# A nanobody interface with the ribosomal silencing factor RsfS

The target is ribosomal silencing factor RsfS from Spirochaetota: MEKTVSLRDAAVQLGKLVQDHKGVDVVVLDVTGRNSWADYFVIATVTSGAHSRGLQKNIYEQLKALDLEIHPARRKLPDGDEWTLIDLGPVIVHLMTPMARGFYDLEKLWFGAPNLLAE

The starting nanobody, numbered sequentially along the chain, is: QVQLQESGGGLVQPGGSLRLSCAASGSILDVIISGWYRQAPGKQREPVAISMGPDKTNYAEPVKGRFTISRDNAQNKVYLQMNSLKPEDTAVYYCWLLREDDEAASWGQGTQVTVSS

In silico complex, binder last:
Amino acid sequence: MEKTVSLRDAAVQLGKLVQDHKGVDVVVLDVTGRNSWADYFVIATVTSGAHSRGLQKNIYEQLKALDLEIHPARRKLPDGDEWTLIDLGPVIVHLMTPMARGFYDLEKLWFGAPNLLAE
Amino acid sequence: QVQLQESGGGLVQPGGSLRLSCAASGSILDVIISGWYRQAPGKQREPVAISMGPDKTNYAEPVKGRFTISRDNAQNKVYLQMNSLKPEDTAVYYCWLLREDDEAASWGQGTQVTVSS
Repeated sequence: MEKTVSLRDAAVQLGKLVQDHKGVDVVVLDVTGRNSWADYFVIATVTSGAHSRGLQKNIYEQLKALDLEIHPARRKLPDGDEWTLIDLGPVIVHLMTPMARGFYDLEKLWFGAPNLLAE
Repeated sequence: QVQLQESGGGLVQPGGSLRLSCAASGSILDVIISGWYRQAPGKQREPVAISMGPDKTNYAEPVKGRFTISRDNAQNKVYLQMNSLKPEDTAVYYCWLLREDDEAASWGQGTQVTVSS
């Protein structure tokens, strides 16, 4: 049995992992065919800096199992309280406070993209 | 945090073009995300464009194909090229960016764009 986790399945599993660790309003947006540089966005609301750091640790511990890695050209971001971005190449993770998520409203830029966790 | 100042707004006829500039008070080499918002009178603010690097850009549907976000690291500027302007593009436009080491995004004070005959 080969390690054949599709990119789509990896993104969904990350979204579920974030939900399991109390990420709020988690979405996994399928943006394939809507741009040329990313395939999936995992977006979630966090309640504190400590919550965000805990989620980041859980995500990093799962990267090998999901056949993902931090993009080679980007260092791990400092832990900002408002908005954390994790660049996994074709999968991008955004962890935001409620205020930042409402203010930036990134999801409108991807209008019409399917949410794979709504299914 | 870096300070941002927008310029390049003004009055333009429909079909015209404007290039908005967002000057940063320091280096933007460590910017990981930048973008533009707009807010029309009596409406909620909305995102217009976002960039996470060269070729990592996206746009709101009403402006796709007409607007282009870019940046000039040597001059510490982010730009929004706006072509084929329409009256519904009338708004105050704000730039913003998030640097690698910052805890929160920096925002400009906005520049007015008015598209009218």

All structures here are computed, and the effects on binding are estimates that no experiment has tested.

## CDR2 and CDR3 along the target surface

The first candidate changes asparagine 58 to tyrosine, tryptophan 96 to tyrosine, alanine 104 to arginine and alanine 105 to methionine. Predicted affinity goes down. Originally, Asn58 hydrogen-bonds to the backbone of target Leu109, and Trp96 lies against target Trp83 and Tyr104. The variant has no reliable pose, and no single substitution can be blamed.

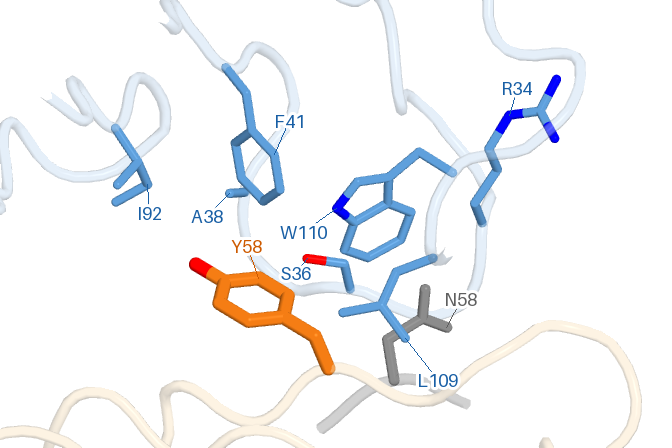
Asparagine 58 (gray) to tyrosine (orange), with target residues including Leu109 and Trp110 in blue. Here and below, any dashes link polar atoms that lie close in one sampled model; the text goes by what most predictions agree on, which may be fewer bonds.

Changing alanine 105 to proline gives a predicted binder comparable to the incumbent, still the starting design. Proline keeps the contact with target Tyr104 but loses the backbone hydrogen bond to target Glu82, consistent with its lack of an amide hydrogen. It is not retained.

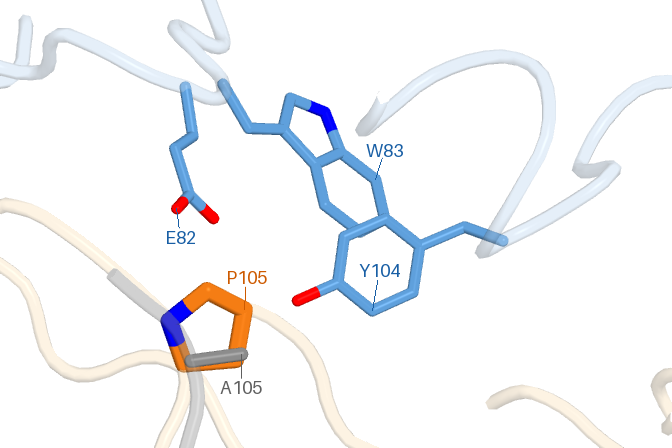
Alanine 105 to proline, beside target Glu82, Trp83 and Tyr104.

Methionine 52 to aspartate is predicted to be detrimental. This CDR2 methionine rests against target Trp37, Phe41 and Leu85, whereas the variant finds no dependable pose. Burying a carboxylate among these nonpolar groups is probably costly.

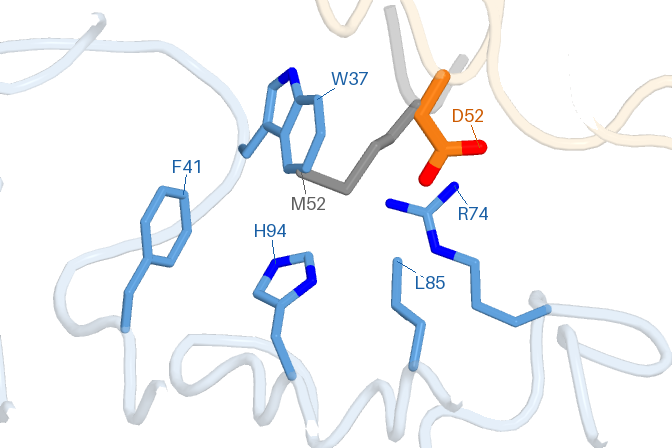
Methionine 52 to aspartate, among target Trp37, Phe41 and Leu85.

With tyrosine 59 to histidine, leucine 98 to phenylalanine, glutamate 100 to tryptophan and alanine 104 to proline, the binder is expected to keep its affinity. Phe98 takes over leucine's packing on target Trp83, Trp100 finds no lasting partner, and positions 59 and 104 remain peripheral. The larger rings add no evident contact, and the incumbent stays.

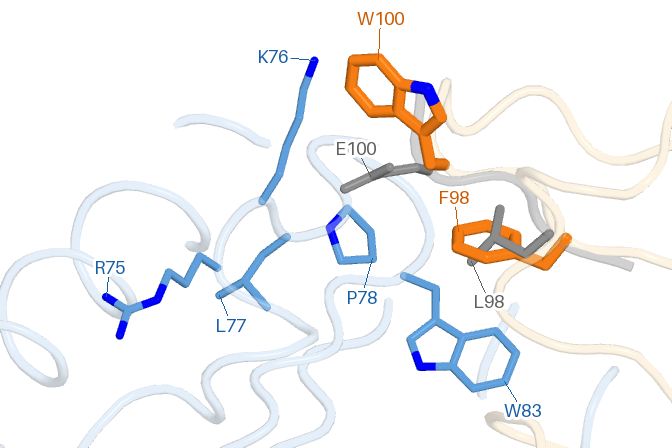
Glutamate 100 to tryptophan and leucine 98 to phenylalanine, near target Leu77, Pro78 and Trp83.

The next candidate combines isoleucine 50 to glutamate, aspartate 55 to leucine, asparagine 58 to glycine and tyrosine 59 to lysine, all in CDR2. Its modeled interaction loses strength, and its pose is uncertain. A charge where Ile50 meets target Leu109 is a plausible liability, as is removing the Asn58 side chain, but neither is isolated.

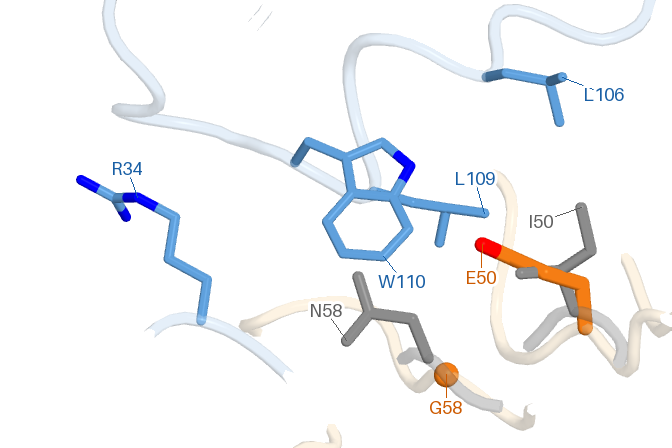
Isoleucine 50 to glutamate and asparagine 58 to glycine, laid onto the earlier pose near target Leu109 and Trp110.

For alanine 105 to asparagine, the predicted interface is about as good as the incumbent's. A hydrogen bond to target Tyr104 replaces alanine's packing there and its backbone bond to target Glu82, while several contacts elsewhere lapse. The exchange is not adopted.

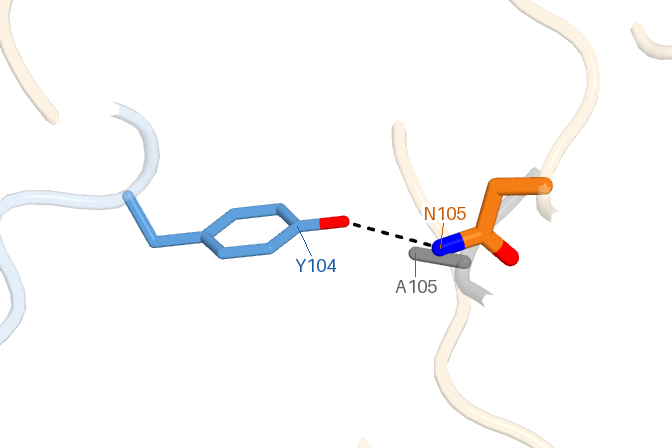
Alanine 105 to asparagine, beside target Tyr104.

Predicted affinity falls with isoleucine 32 to glutamine, isoleucine 50 to valine, asparagine 58 to lysine and aspartate 101 to glutamate. The first three alter residues that contact the target, at Arg74, Leu109 and Trp110 respectively, while Asp101 has no regular partner. Without a trustworthy pose, the cause remains unresolved.

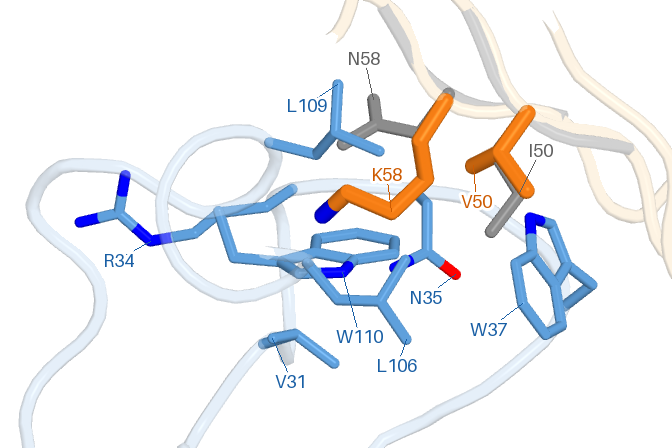
Asparagine 58 to lysine and isoleucine 50 to valine, laid onto the earlier pose near target Leu109 and Trp110.

Lysine 56 to tryptophan yields a weaker predicted binder. Lys56 lies along target Trp37 and forms a salt bridge with target Asp87. The variant cannot be placed with confidence; tryptophan forfeits the charge pair and may be too bulky here.

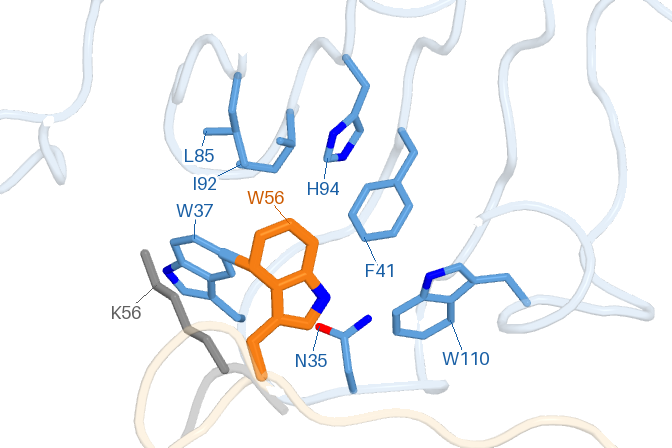
Lysine 56 to tryptophan, near target Asn35, Trp37 and Phe41.

Isoleucine 50 to phenylalanine is neutral in the prediction. The ring extends the packing from target Leu109 to Leu106 and Trp110, but binder Asn58 loses its hydrogen bond to the Leu109 backbone. These effects may cancel, and isoleucine is kept.

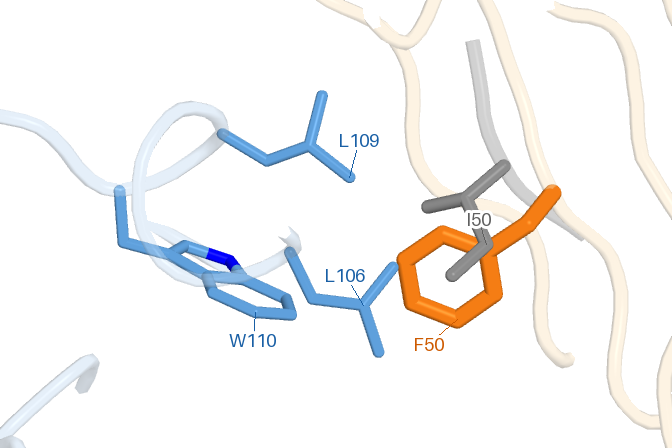
Isoleucine 50 to phenylalanine, against target Leu106, Leu109 and Trp110.

## CDR1, CDR2 and the target loops

With isoleucine 33 to valine, lysine 56 to tyrosine, threonine 57 to isoleucine and asparagine 58 to serine, the binder gains greatly in predicted affinity. All four are carried into a new incumbent.

Ser58 hydrogen-bonds to target Asn35 and Trp37, leaving asparagine's partners, Leu109 and Trp110. Tyr56 continues to cover target Trp37 without the salt bridge, while Ile57 only grazes it and lacks threonine's backbone bond. Val33 keeps target Trp83 and trades Leu85 for Pro78. Its neighbor Ile32 leaves target Arg74 to pack on Lys76 and bond to Arg75 through its backbone, and framework Gln44 gains a hydrogen bond to target Lys108. The binder appears to settle differently, and the credit belongs to the group.

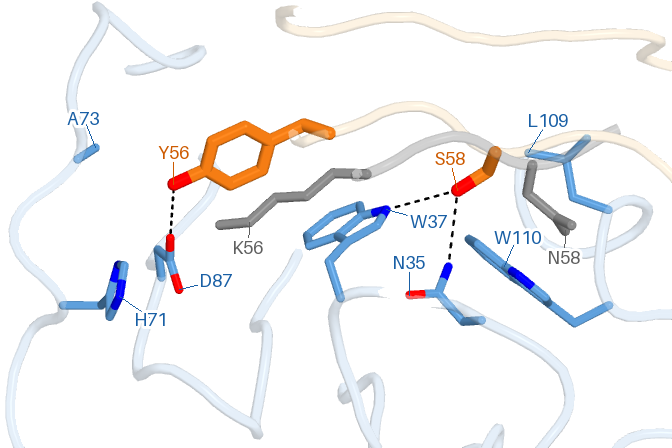
Asparagine 58 to serine and lysine 56 to tyrosine, near target Asn35, Trp37 and Asp87.

The modeled interaction of the isoleucine 32 to glycine variant is far weaker than the incumbent's. In CDR1, Ile32 spans target Lys76, Leu77 and Pro78, whereas glycine merely brushes Lys76 and loses the backbone bond to Arg75. New CDR2 contacts evidently do not compensate for the missing side chain.

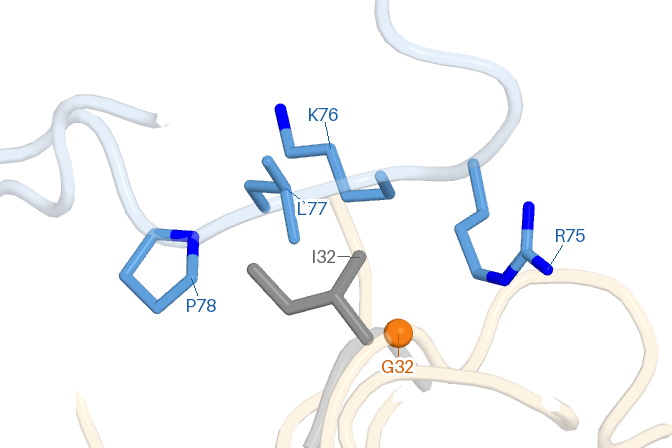
Isoleucine 32 to glycine, beside the target loop from Arg75 to Pro78.

For tyrosine 56 to arginine, isoleucine 57 to phenylalanine, glutamate 100 to methionine and glutamate 103 to aspartate, the predicted interface is worse. Arg56 adds a salt bridge to target Asp87 and a hydrogen bond to His71, and the Phe57 backbone bonds to target Trp37. Met100 moves from target Lys76 to Pro78, and Asp103 skirts the target's acidic Asp81 and Glu82. However, binder Ile32 and Val33 lose contacts with the target's Arg75–Pro78 loop, which may outweigh those gains.

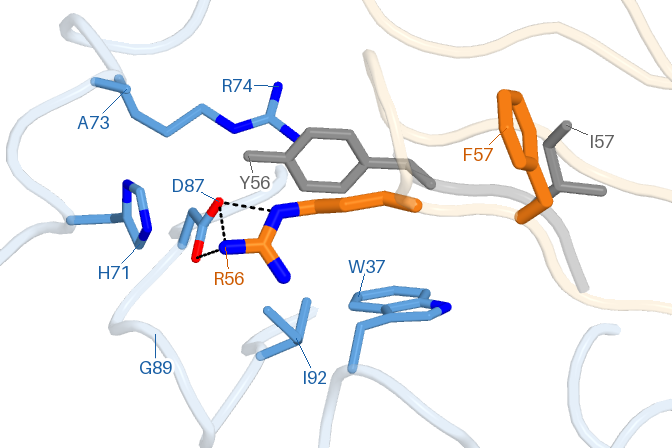
Tyrosine 56 to arginine and isoleucine 57 to phenylalanine, near target Trp37, His71 and Asp87.

Predicted affinity also drops for serine 58 to proline. Proline packs on target Leu109 and Trp110 but gives up serine's hydrogen bonds to Asn35 and Trp37, and binder Ile32 loses its bond to target Arg75. This single substitution suggests that the small hydroxyl side chain is worth more here than nonpolar packing, although proline also constrains the backbone.

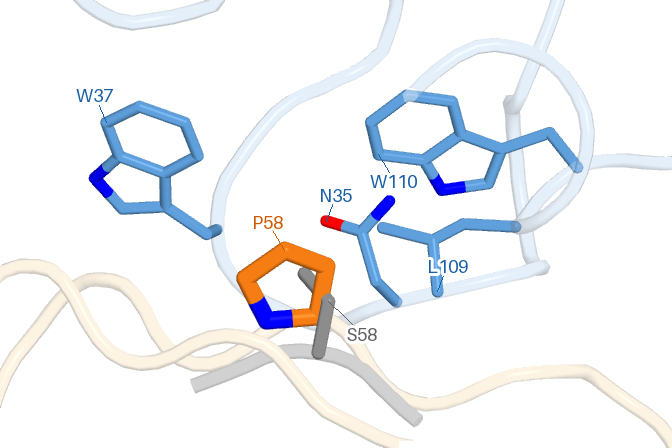
Serine 58 to proline, among target Asn35, Trp37, Leu109 and Trp110.

Leucine 29 to phenylalanine, methionine 52 to phenylalanine, tyrosine 56 to proline and glutamate 103 to threonine together give a weaker predicted binder. Phe52 keeps target Trp37 and Leu85 and adds Trp83, but loses a backbone bond to Arg75. Pro56 still touches target Trp37, Thr103 removes a like charge near target Glu82, and position 29 remains unengaged. Lost hydrogen bonds from binder Ile32 and Ser58 may explain the decline, though their loss cannot be traced to one substitution.

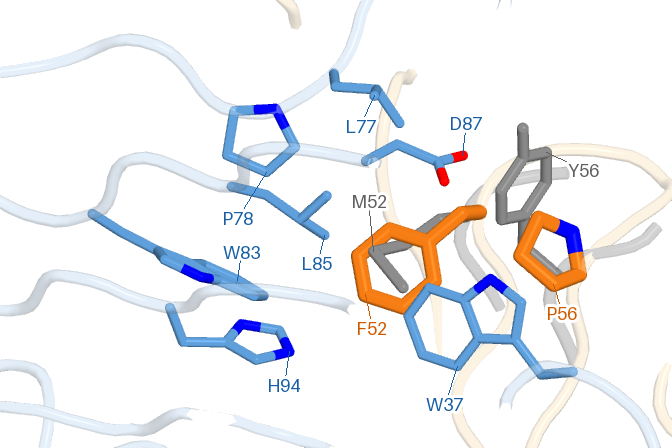
Methionine 52 to phenylalanine and tyrosine 56 to proline, near target Trp37, Trp83 and Leu85.

## The target's aromatic surfaces and their margins

Alanine 105 to proline, now made in the current incumbent, is predicted to be beneficial and is retained. Here alanine packs on target Tyr104 and bonds to it through the backbone, having already lost the Glu82 bond. Proline gives up the Tyr104 bond but covers both Phe103 and Tyr104 of the target helix, and binder Tyr37 and Met52 gain packing. The earlier neutral result suggests that proline's value depends on how the rest of the binder is seated.

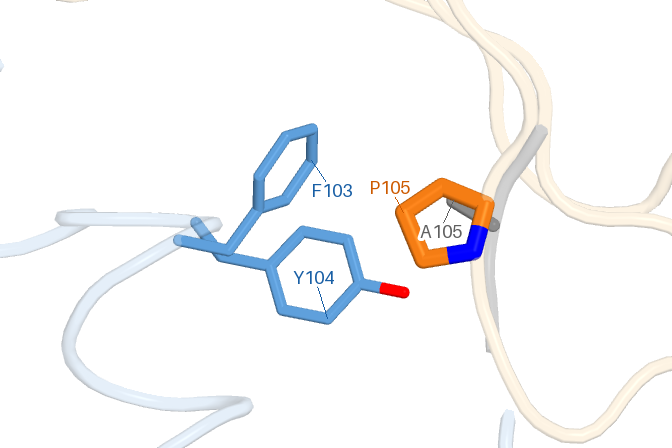
Alanine 105 to proline, against target Phe103 and Tyr104.

The methionine 52 to tryptophan variant gains predicted affinity and becomes the incumbent. The indole retains target Trp37, Trp83 and Leu85 and reaches His94 and Leu106, while relinquishing Leu77, Pro78 and the backbone bond to Arg75. Several polar contacts elsewhere also disappear. A broad ring probably fills this largely nonpolar site better than methionine, a reading consistent with the poor result for aspartate.

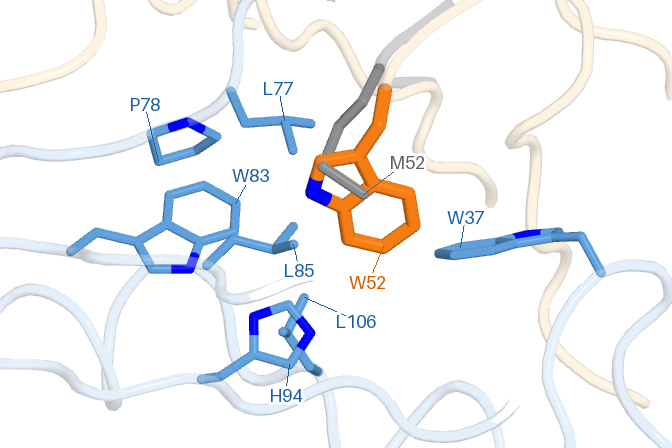
Methionine 52 to tryptophan, among target Trp37, Trp83, Leu85, His94 and Leu106.

With tyrosine 56 to phenylalanine, serine 58 to alanine, glutamate 103 to glutamine and proline 105 to tyrosine, the modeled interaction loses a great deal of strength. Phe56 widens its packing to target Leu77 and Asp87, Gln103 removes the like charge near target Glu82, and Tyr105 adds a hydrogen bond to target Tyr104. Ala58, however, touches target Trp110 in place of bonding to Asn35 and Trp37. That loss echoes proline at position 58 and is a plausible, though unisolated, cause.

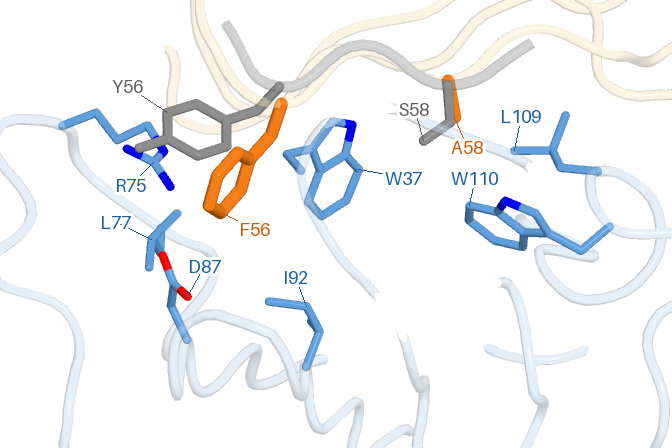
Tyrosine 56 to phenylalanine and serine 58 to alanine, near target Trp37, Arg75 and Trp110.

For isoleucine 57 to methionine, the predicted interface is far worse. In the incumbent, Ile57 now makes a backbone hydrogen bond to target Trp37, whereas methionine has no persistent contact. A beta-branched residue may help position this stretch of CDR2, but the contacts alone hardly explain so large a loss.

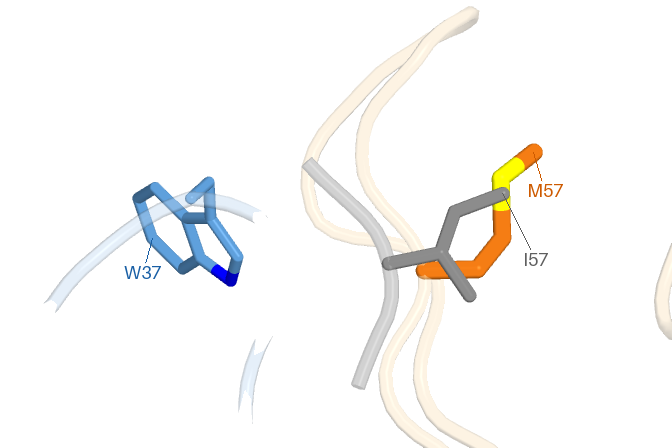
Isoleucine 57 to methionine, beside target Trp37.

Predicted affinity falls sharply for isoleucine 32 to tyrosine. The ring keeps isoleucine's contacts with target Lys76 and Pro78 and adds Leu77, while binder Pro47 and Trp96 lose packing on target Asp105 and Phe103, respectively. The local contacts do not account for the result. Together with glycine, it suggests a narrow preference for side-chain size or shape.

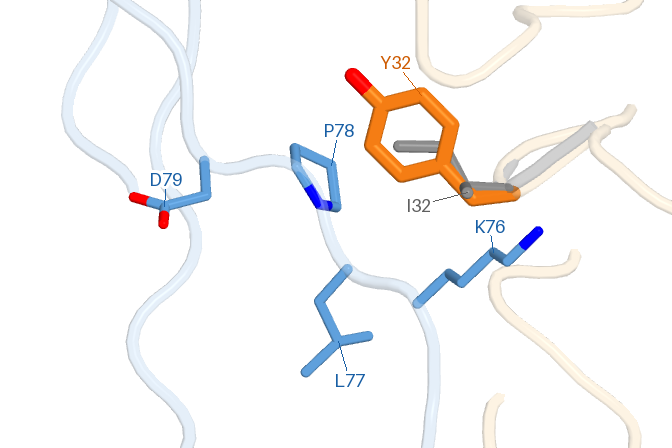
Isoleucine 32 to tyrosine, beside target Lys76, Leu77, Pro78 and Asp79.

## The assembled interface

The best design overall carries Val33, Trp52, Tyr56, Ile57, Ser58 and Pro105, and has a confidently modeled interface and far stronger predicted binding than the start: QVQLQESGGGLVQPGGSLRLSCAASGSILDVIVSGWYRQAPGKQREPVAISWGPDYISYAEPVKGRFTISRDNAQNKVYLQMNSLKPEDTAVYYCWLLREDDEAPSWGQGTQVTVSS

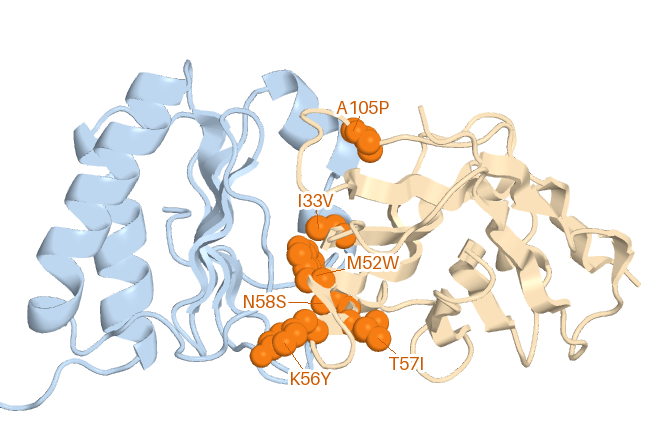
The final complex, with the target pale blue, the binder pale orange and side chains that differ from the start as orange spheres.

The predictions favor a large hydrophobic side chain at binder position 52, best of those tried being tryptophan, against target Trp37, Trp83 and Leu85. Around target Asn35 and Trp37, they favor a small hydrogen-bonding serine at 58 and isoleucine over methionine at 57, accompanied by Tyr56, whose own contribution is not isolated. The target's Lys76–Pro78 loop is best met by a medium-sized aliphatic residue, Ile32, with Val33 alongside.

Target Phe103 and Tyr104 are covered by binder Pro105, which helps only in the later context, and by the unchanged Tyr37, Arg45, Trp96 and Trp107. Binder Pro47 and Ile50 supply nonpolar contact with target Leu109, and position 50 also tolerates phenylalanine in the starting design.

The predictions disfavor aspartate at 52, glycine or tyrosine at 32, methionine at 57, loss of the hydroxyl at 58 and, at least in the starting design, tryptophan at 56. Added salt bridges or wider packing bring no assured benefit when these established contacts are disturbed.